Mutating a minibinder against a phage-related protein from Desulfitobacterium hafniense

The surface this binder covers is a patch of loops and strands beside the end of a helix, with exposed aromatic and aliphatic side chains and backbone groups available for hydrogen bonding. It belongs to a phage-related protein from Desulfitobacterium hafniense, and the 93-residue minibinder meets it mainly through its first two helices. All structures and binding effects here are computed rather than measured.

Target sequence: MFQIEFYNDAQGNSPIEDFLDKLDKKAATSKANRVRLKKIYEYLDILEKLGPIGEPYTKHLDGKIWELRPYSDRILFAGLIDGKFILLHHFVKKTNKTPRREIEKALTNLEDYIQRAKE

Starting binder: SEAMRKATTLQLENVVENLKALKADPNNKKAYKQLKSQLQFLVGQYAPDSKIKVDDYDIGKTDQVVKLLSDVFVGNGLDEYFKVFKELVKQVQ

Computed backbone of the complex, before any changes:
């Protein structure tokens, strides 16, 4: 199976883990958020087992940046880097096209990941 | 790295599984879509600055996928991965 790693910033915070923790708390009292959480983990399981197999699960965006597409949630990831897919950035889809600023955030996080991994 | 070799070998195995599915049924749209995405990933991973486009190859044909992955791996310090693929692709015949 492919390995998946959550990107951590210089302070040790993971945007994806923070998002999932918040969603998990909401899922305790919201069926809609439980459904979101289940679909996200289903799609992460597909990425772990099969890699980026294309729509409806994943889509290539730009260079090394791909997106995981569970319902309206989007998780931008890159890889393979040292044998891993790196989860970089989450957003909620509001348009059919991924906004450039979301891709730029993922690229910033990827650059930070690569630079600190060299140590 | 060993982790990178393991992950890339797994990707190549997954390519071969979809090639087998397309040999068994050339109209298998699921296998074709998965194969296209897998090849696009390998191009972006190992030949990001190249002019290689998956759409320029008839990927429903095994020989075309061999040519594509030769273009990606051979001469780029990645010949080991092409050797692995050539061994695996024997399973398609």
């Amino acid at each position: 199976m492919f390995q998946i790693e959550f990107y951590n910033d210089a302070q040790g915070n993971s945007p994806i883990e923070d998002f999932l923790d918040k969603l998990d708390k909401k899922a305790a009292t919201s069926k809609a958020n439980r459904v979101r959480l289940k679909k996200i983990y289903e799609y992460l399981d597909i990425l772990e087992k099969l890699g980026p197999i294309g729509e409806p699960y994943t889509k290539h965006l730009d260079g090394k940046i791909w997106e995981l597409r569970p319902y309206s949630d989007r998780i931008l990831f890159a890889g393979l880097i040292d044998g891993k897919f790196i989860l970089l950035h989450h957003f909620v889809k509001k348009t059919n096209k991924t906004p450039r600023r979301e891709i730029e955030k993922a690229l910033t996080n990827l650059e930070d990941y690569i630079q600190r991994a060299k140590e | 790295s060993e982790a990178m070799r393991k992950a890339t070998t797994l990707q190549l195995e997954n390519v071969v599984e979809n090639l087998k599915a397309l040999k068994a049924d050339p109209n298998n749209k699921k296998a074709y879509k998965q194969l296209k995405s897998q090849l696009q990933f390998l191009v972006g991973q190992y030949a990001p600055d190249s002019k290689i486009k998956v759409d320029d190859y008839d990927i429903g044909k095994t020989d075309q996928v061999v040519k594509l992955l030769s273009d990606v791996f051979v001469g780029n310090g990645l010949d080991e991965y092409f050797k692995v693929f050539k061994e695996l692709v024997k399973q398609v015949q």

Each mutant is made from the working design, meaning the best binder so far, and is compared with it.

The first mutant combines A7V and K33E. Binder Ala7, on helix 1, rests against target Phe2, Leu80 and Gly83, while Lys33, on helix 2, only grazes target Ile53 and Glu55. The pair is predicted to impair binding severely. No reliable bound arrangement emerges, so there are no new contacts to read. A branched valine may crowd the space that alanine fills, but the charge reversal could also contribute.

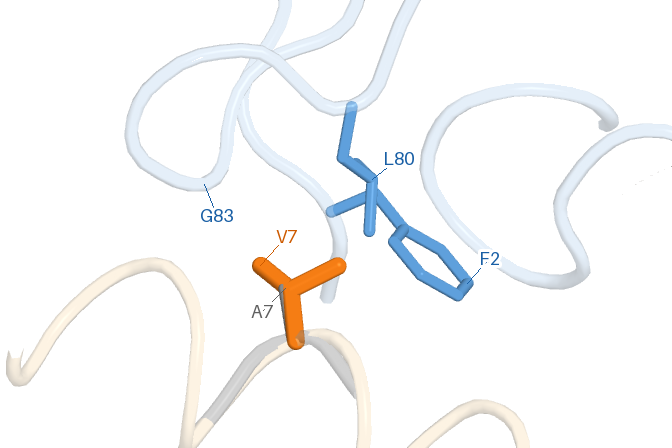
A7V overlaid on the earlier pose, with the old side chain in gray, the new one in orange, and target Phe2, Leu80 and Gly83 in blue. The close-ups each come from a single predicted structure, whose polar contacts are dashed; the text follows the consensus of the predictions, so the two can differ.

Q38E, F41M and Q45R all fall on helix 2. Binder Gln38 brushes target Pro52 and Ile53, Phe41 sits among target Pro52, Trp66, Gly79, Leu80 and Phe85, and Gln45 lies against target Leu80 and hydrogen bonds to its backbone. This mutant underperforms badly in silico and cannot be placed with confidence. Losing such a well-surrounded ring is a plausible cause, although two new charges arrive with it.

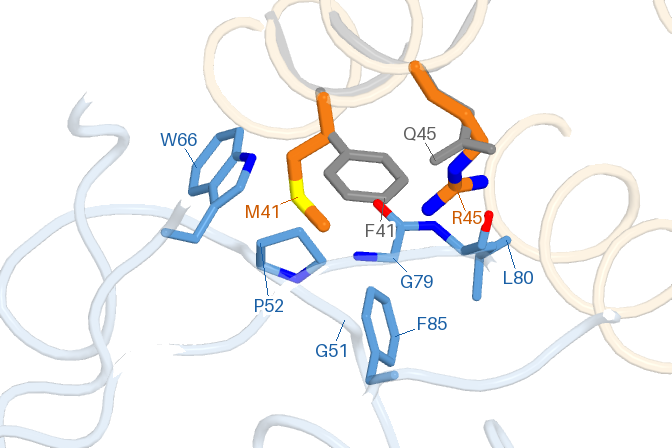
F41M and Q45R overlaid on the earlier pose, near target Pro52, Trp66, Leu80 and Phe85.

On helix 1, the next mutant carries M4Q, Q11L and N14F. Binder Met4 contacts target Leu80, Gln11 contacts target Phe2, and Asn14 just reaches target Phe2, Lys49 and Leu50. Together they are expected to help greatly, and all three enter the working design. Gln4 keeps the contact with target Leu80 and adds hydrogen bonds to the target backbone at Leu80, Asp82 and Gly83. Leu11 lies against target Phe2, and Phe14 settles onto target Phe2 and Leu50. The gain probably reflects polar anchoring of the loop, better burial of a hydrophobic patch, or both.

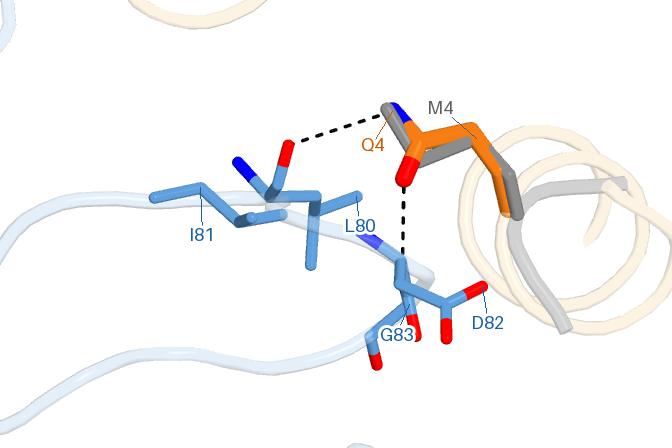
M4Q beside target Leu80, Ile81, Asp82 and Gly83.

A7G, Q34Y and F41I change the alanine facing target Phe2, Leu80 and Gly83, the glutamine resting on target Ile53, and the ring in the pocket by target Trp66. The combination is predicted to be very harmful, and it yields no dependable complex. Glycine may loosen the helix, and isoleucine may fill the pocket poorly, but neither effect can be separated from that of the tyrosine.

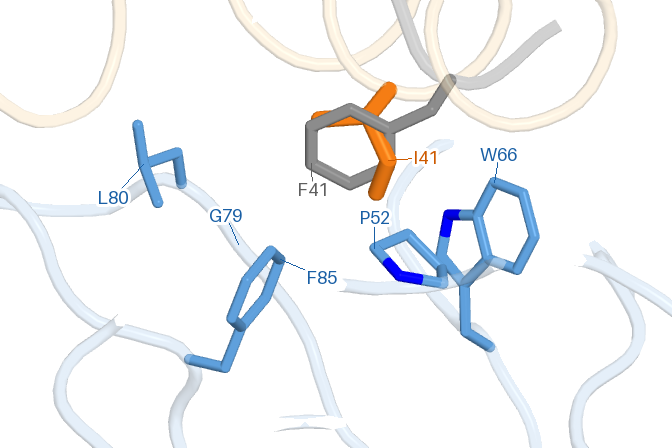
F41I with target Pro52, Trp66, Gly79, Leu80 and Phe85.

Next come A3F, F14Y and Q45Y. Binder Ala3 skims target Asp82 and Gly83, Phe14 covers target Phe2 and Leu50, and Gln45 bonds to the backbone of target Leu80. Predicted binding suffers heavily, and the binder's position becomes uncertain. Tyrosine cannot readily reproduce glutamine's hydrogen bond geometry, and the added bulk at any of these sites may be hard to accommodate.

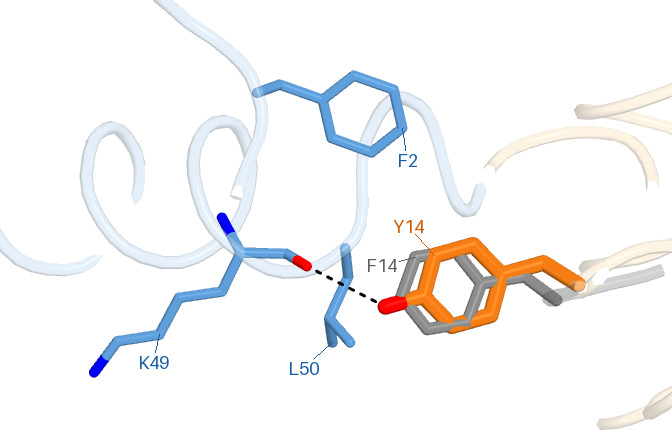
F14Y next to target Phe2, Lys49 and Leu50.

R5V and Q40M replace an arginine with no lasting target contact and a glutamine that lightly touches target Trp66. The mutant outperforms the working design in silico, so both mutations are kept. Val5 also has no steady partner, and Met40 only grazes target His60 and Trp66. Methionine may suit these aromatic neighbors, but the contacts do not really explain the gain.

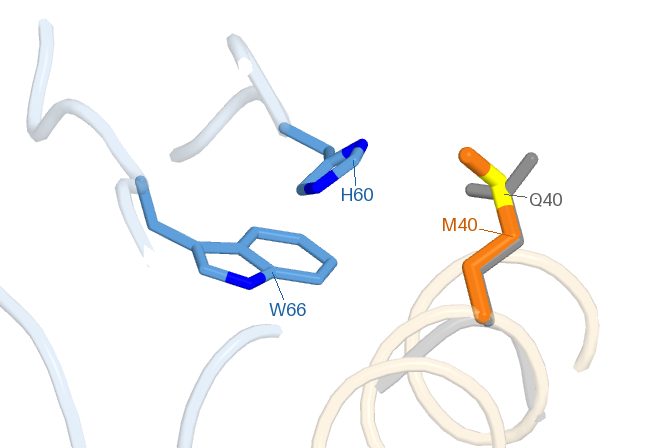
Q40M near target His60 and Trp66.

Q4E comes paired with L10Q. Binder Gln4 bonds to the backbone of the target loop around Asp82, and Leu10 leans on target Met1 and Phe2. These mutations are expected to hurt and are dropped. Glu4 loses the hydrogen bonds and hardly meets the loop, while Gln10 stays on target Phe2 and bonds to the backbone of target Met1. A likely explanation is that glutamate cannot donate to backbone carbonyls and brings negative charge near target Asp82, though losing the leucine may matter too.

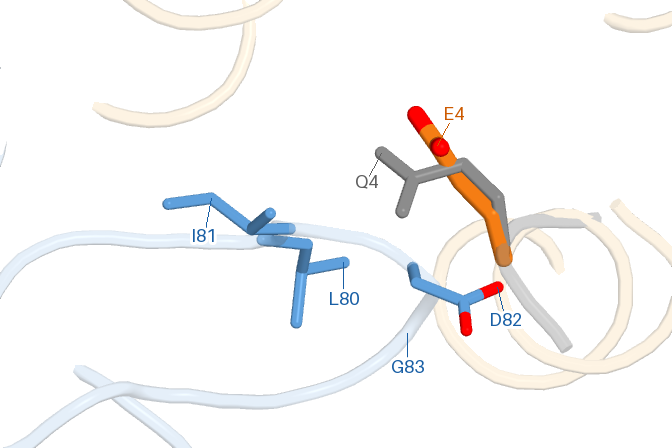
Q4E alongside target Leu80, Ile81, Asp82 and Gly83.

A3K alone lengthens a side chain at the fringe of target Asp82 and Gly83. It is predicted to be harmless but brings no clear benefit, so Ala3 stays. Lys3 does rest against target Asp82. Any attraction between them may be offset by the cost of ordering a flexible, well-solvated side chain.

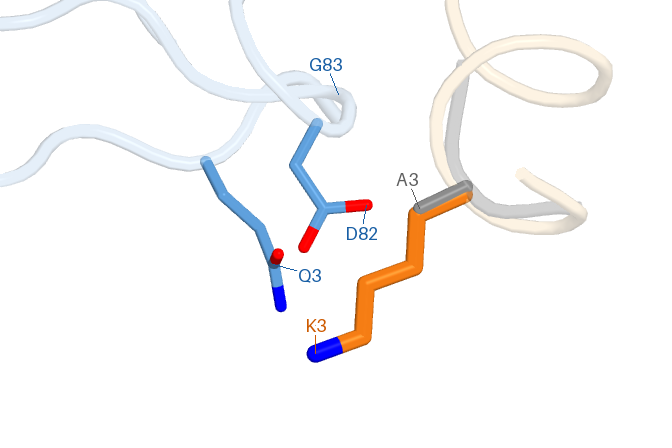
A3K with target Gln3, Asp82 and Gly83.

S1R replaces the binder's first residue, which hydrogen bonds to target Asp82. The mutant underperforms in silico and is set aside. Arg1 finds no consistent contact despite its complementary charge, which suggests that a short, well-placed donor is worth more here than a long, mobile cation.

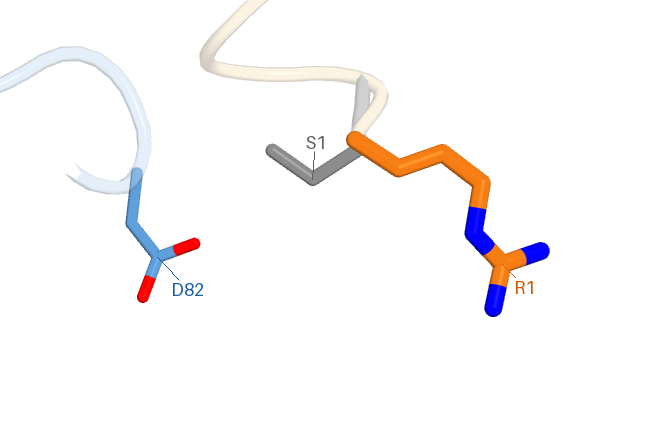
S1R and target Asp82.

A7I and L11W alter two binder residues that touch target Phe2, with Ala7 also meeting target Leu80 and Gly83. A large loss of binding is predicted, with no trustworthy placement of the binder. Both side chains grow, so crowding is a reasonable guess, and it would fit the earlier mutant containing A7V.

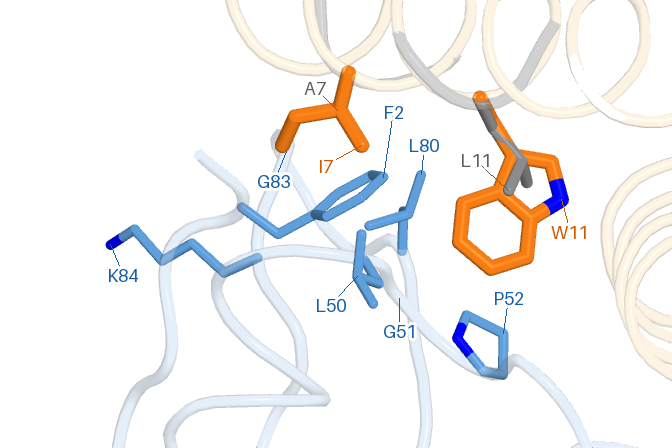
A7I and L11W overlaid on the earlier pose, around target Phe2, Leu50, Pro52, Leu80 and Gly83.

Q4A and F14M remove the amide bonded to the target loop and the ring lying on target Phe2 and Leu50. This is expected to hurt a great deal. Met14 still contacts both partners, whereas Ala4 has no hydrogen bonds to the loop and only skims target Asp82 and Gly83. As with Q4E, the lost backbone bonds are the leading suspect, although methionine may also cover the patch less well.

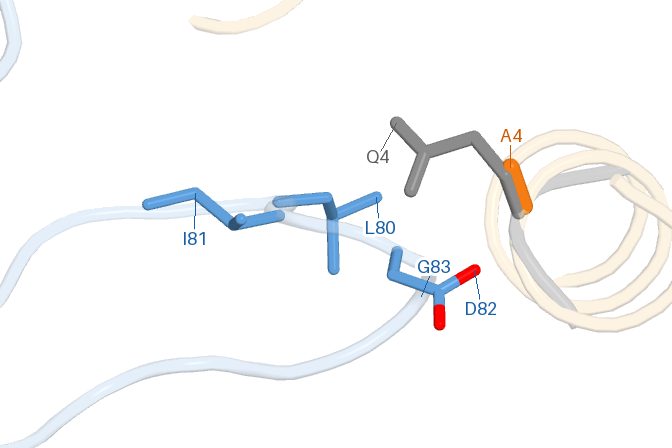
Q4A by target Leu80, Ile81, Asp82 and Gly83.

In the mutant with S1Y and L11V, the old serine bonds to target Asp82 and the old leucine sits on target Phe2. It falls far below the working design in silico. Tyr1 makes only a glancing contact with target Asp82, and Val11 still reaches target Phe2. The missing hydrogen bond echoes S1R, and valine's shorter reach and lower helix propensity may add to the cost.

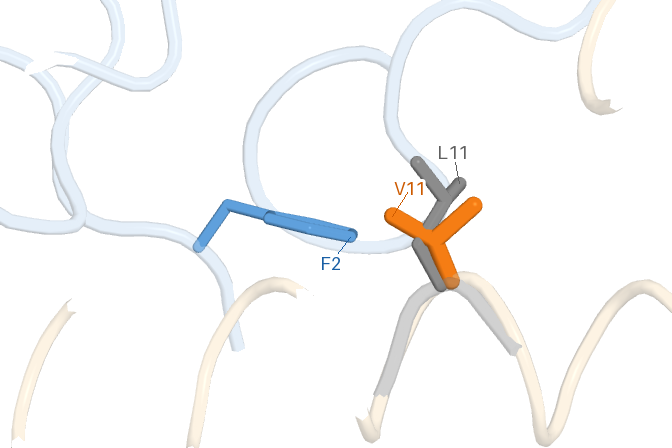
L11V against target Phe2.

F41H changes only the ring enclosed by target Pro52, Trp66, Gly79, Leu80 and Phe85. It is predicted to impair binding sharply, leaving no convincing complex. Histidine is smaller and more polar, so the pocket appears to need a large hydrophobic ring. That reading also fits the mutants containing F41M and F41I.

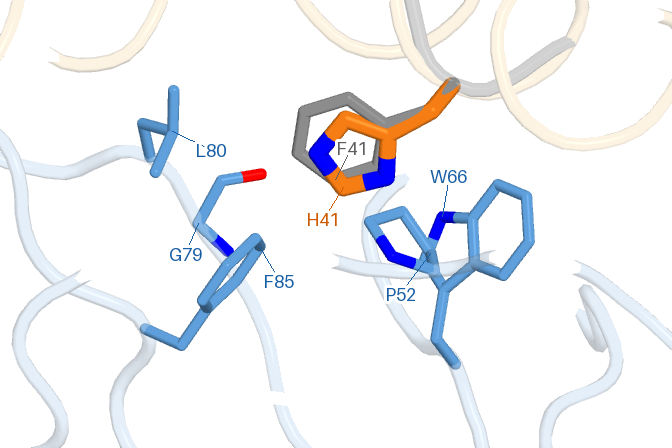
F41H overlaid on the earlier pose, among target Pro52, Trp66, Gly79, Leu80 and Phe85.

S37W replaces a serine that touches target Ile53 and hydrogen bonds to the backbone of target Pro52 and Gly54. The prediction is that it does serious harm. Trp37 contacts target Ile53, Gly54 and Trp66, but the backbone bonds vanish, and binder Gln34 loses its hold on target Ile53. The bulky indole probably keeps helix 2 from seating closely against this loop.

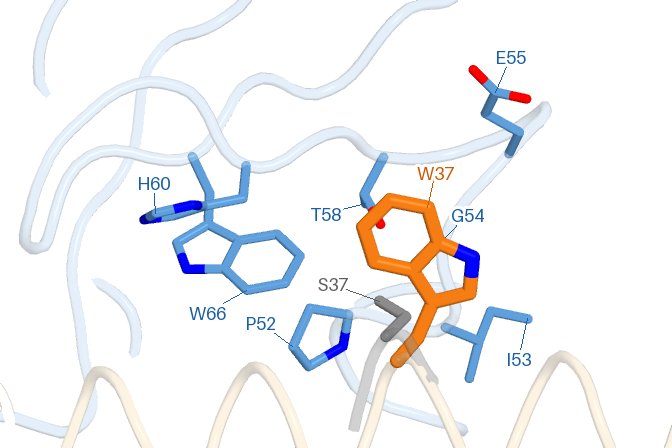
S37W with target Pro52, Ile53, Gly54 and Trp66.

A7E puts a carboxylate where alanine meets target Phe2, Leu80 and Gly83. The mutant underperforms by a wide margin in silico. Glu7 touches the same residues, so lost contacts do not explain the result. More likely, a larger, charged group is costly in this snug, mostly nonpolar spot.

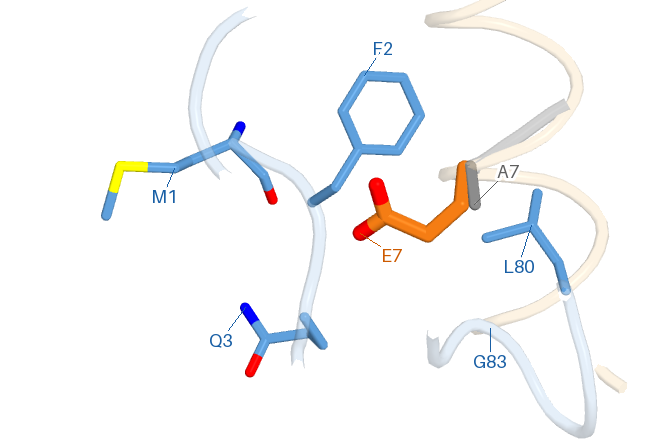
A7E near target Phe2, Leu80 and Gly83.

G44T adds a side chain at a helix 2 position with no persistent target contact. It is predicted to improve binding and joins the working design. Thr44 rests on target His60 and hydrogen bonds to target Trp66. With both a methyl and a hydroxyl, threonine seems well matched to rings that offer nonpolar faces and polar nitrogens.

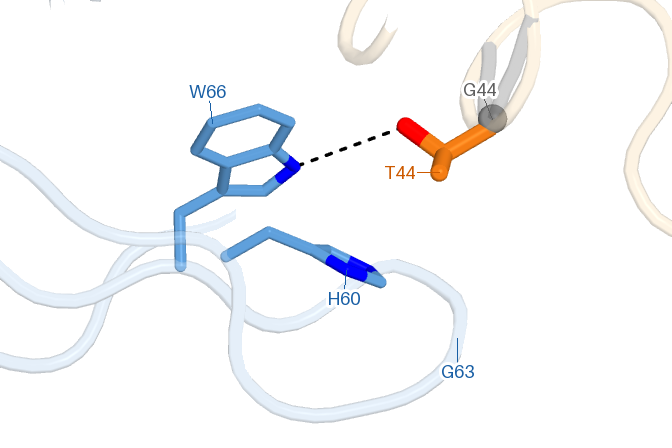
G44T with target His60, Gly63 and Trp66.

The best design overall carries M4Q, R5V, Q11L, N14F, Q40M and G44T. It far outperforms the starting binder in silico, and its interface is confidently predicted. In this complex, binder Met40 also sits against target His60 and Trp66.

Final binder: SEAQVKATTLLLEFVVENLKALKADPNNKKAYKQLKSQLMFLVTQYAPDSKIKVDDYDIGKTDQVVKLLSDVFVGNGLDEYFKVFKELVKQVQ

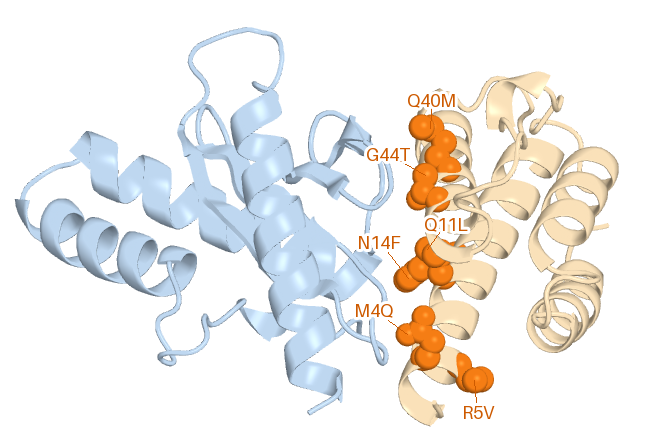
The whole final complex, with the target in pale blue, the binder in pale orange and the side chains that differ from the start as orange spheres.

For this target, the predictions favor a hydrophobic center bordered by well-placed hydrogen bonds. On binder helix 2, that means phenylalanine at 41 for the pocket by target Trp66 and Phe85, and a small serine at 37 for the backbone of target Pro52 and Gly54. Threonine at 44 and methionine at 40 extend the interface over target His60 and Trp66. Binder Gln34 and Gln45 hold target Ile53 and Leu80, though neither is tested alone.

Around helix 1, the predictions favor serine at 1 for target Asp82, a neutral amide at 4 for the backbone of that loop, and alanine at 7. Leucines at 10 and 11 and phenylalanine at 14 cover target Phe2, although the evidence for these and for position 4 comes from combined mutations. The predictions argue against charge and probably bulk at 7, a smaller or more polar residue at 41, and giving up the hydrogen bonds at 1, 4 or 37 for a bigger or charged side chain.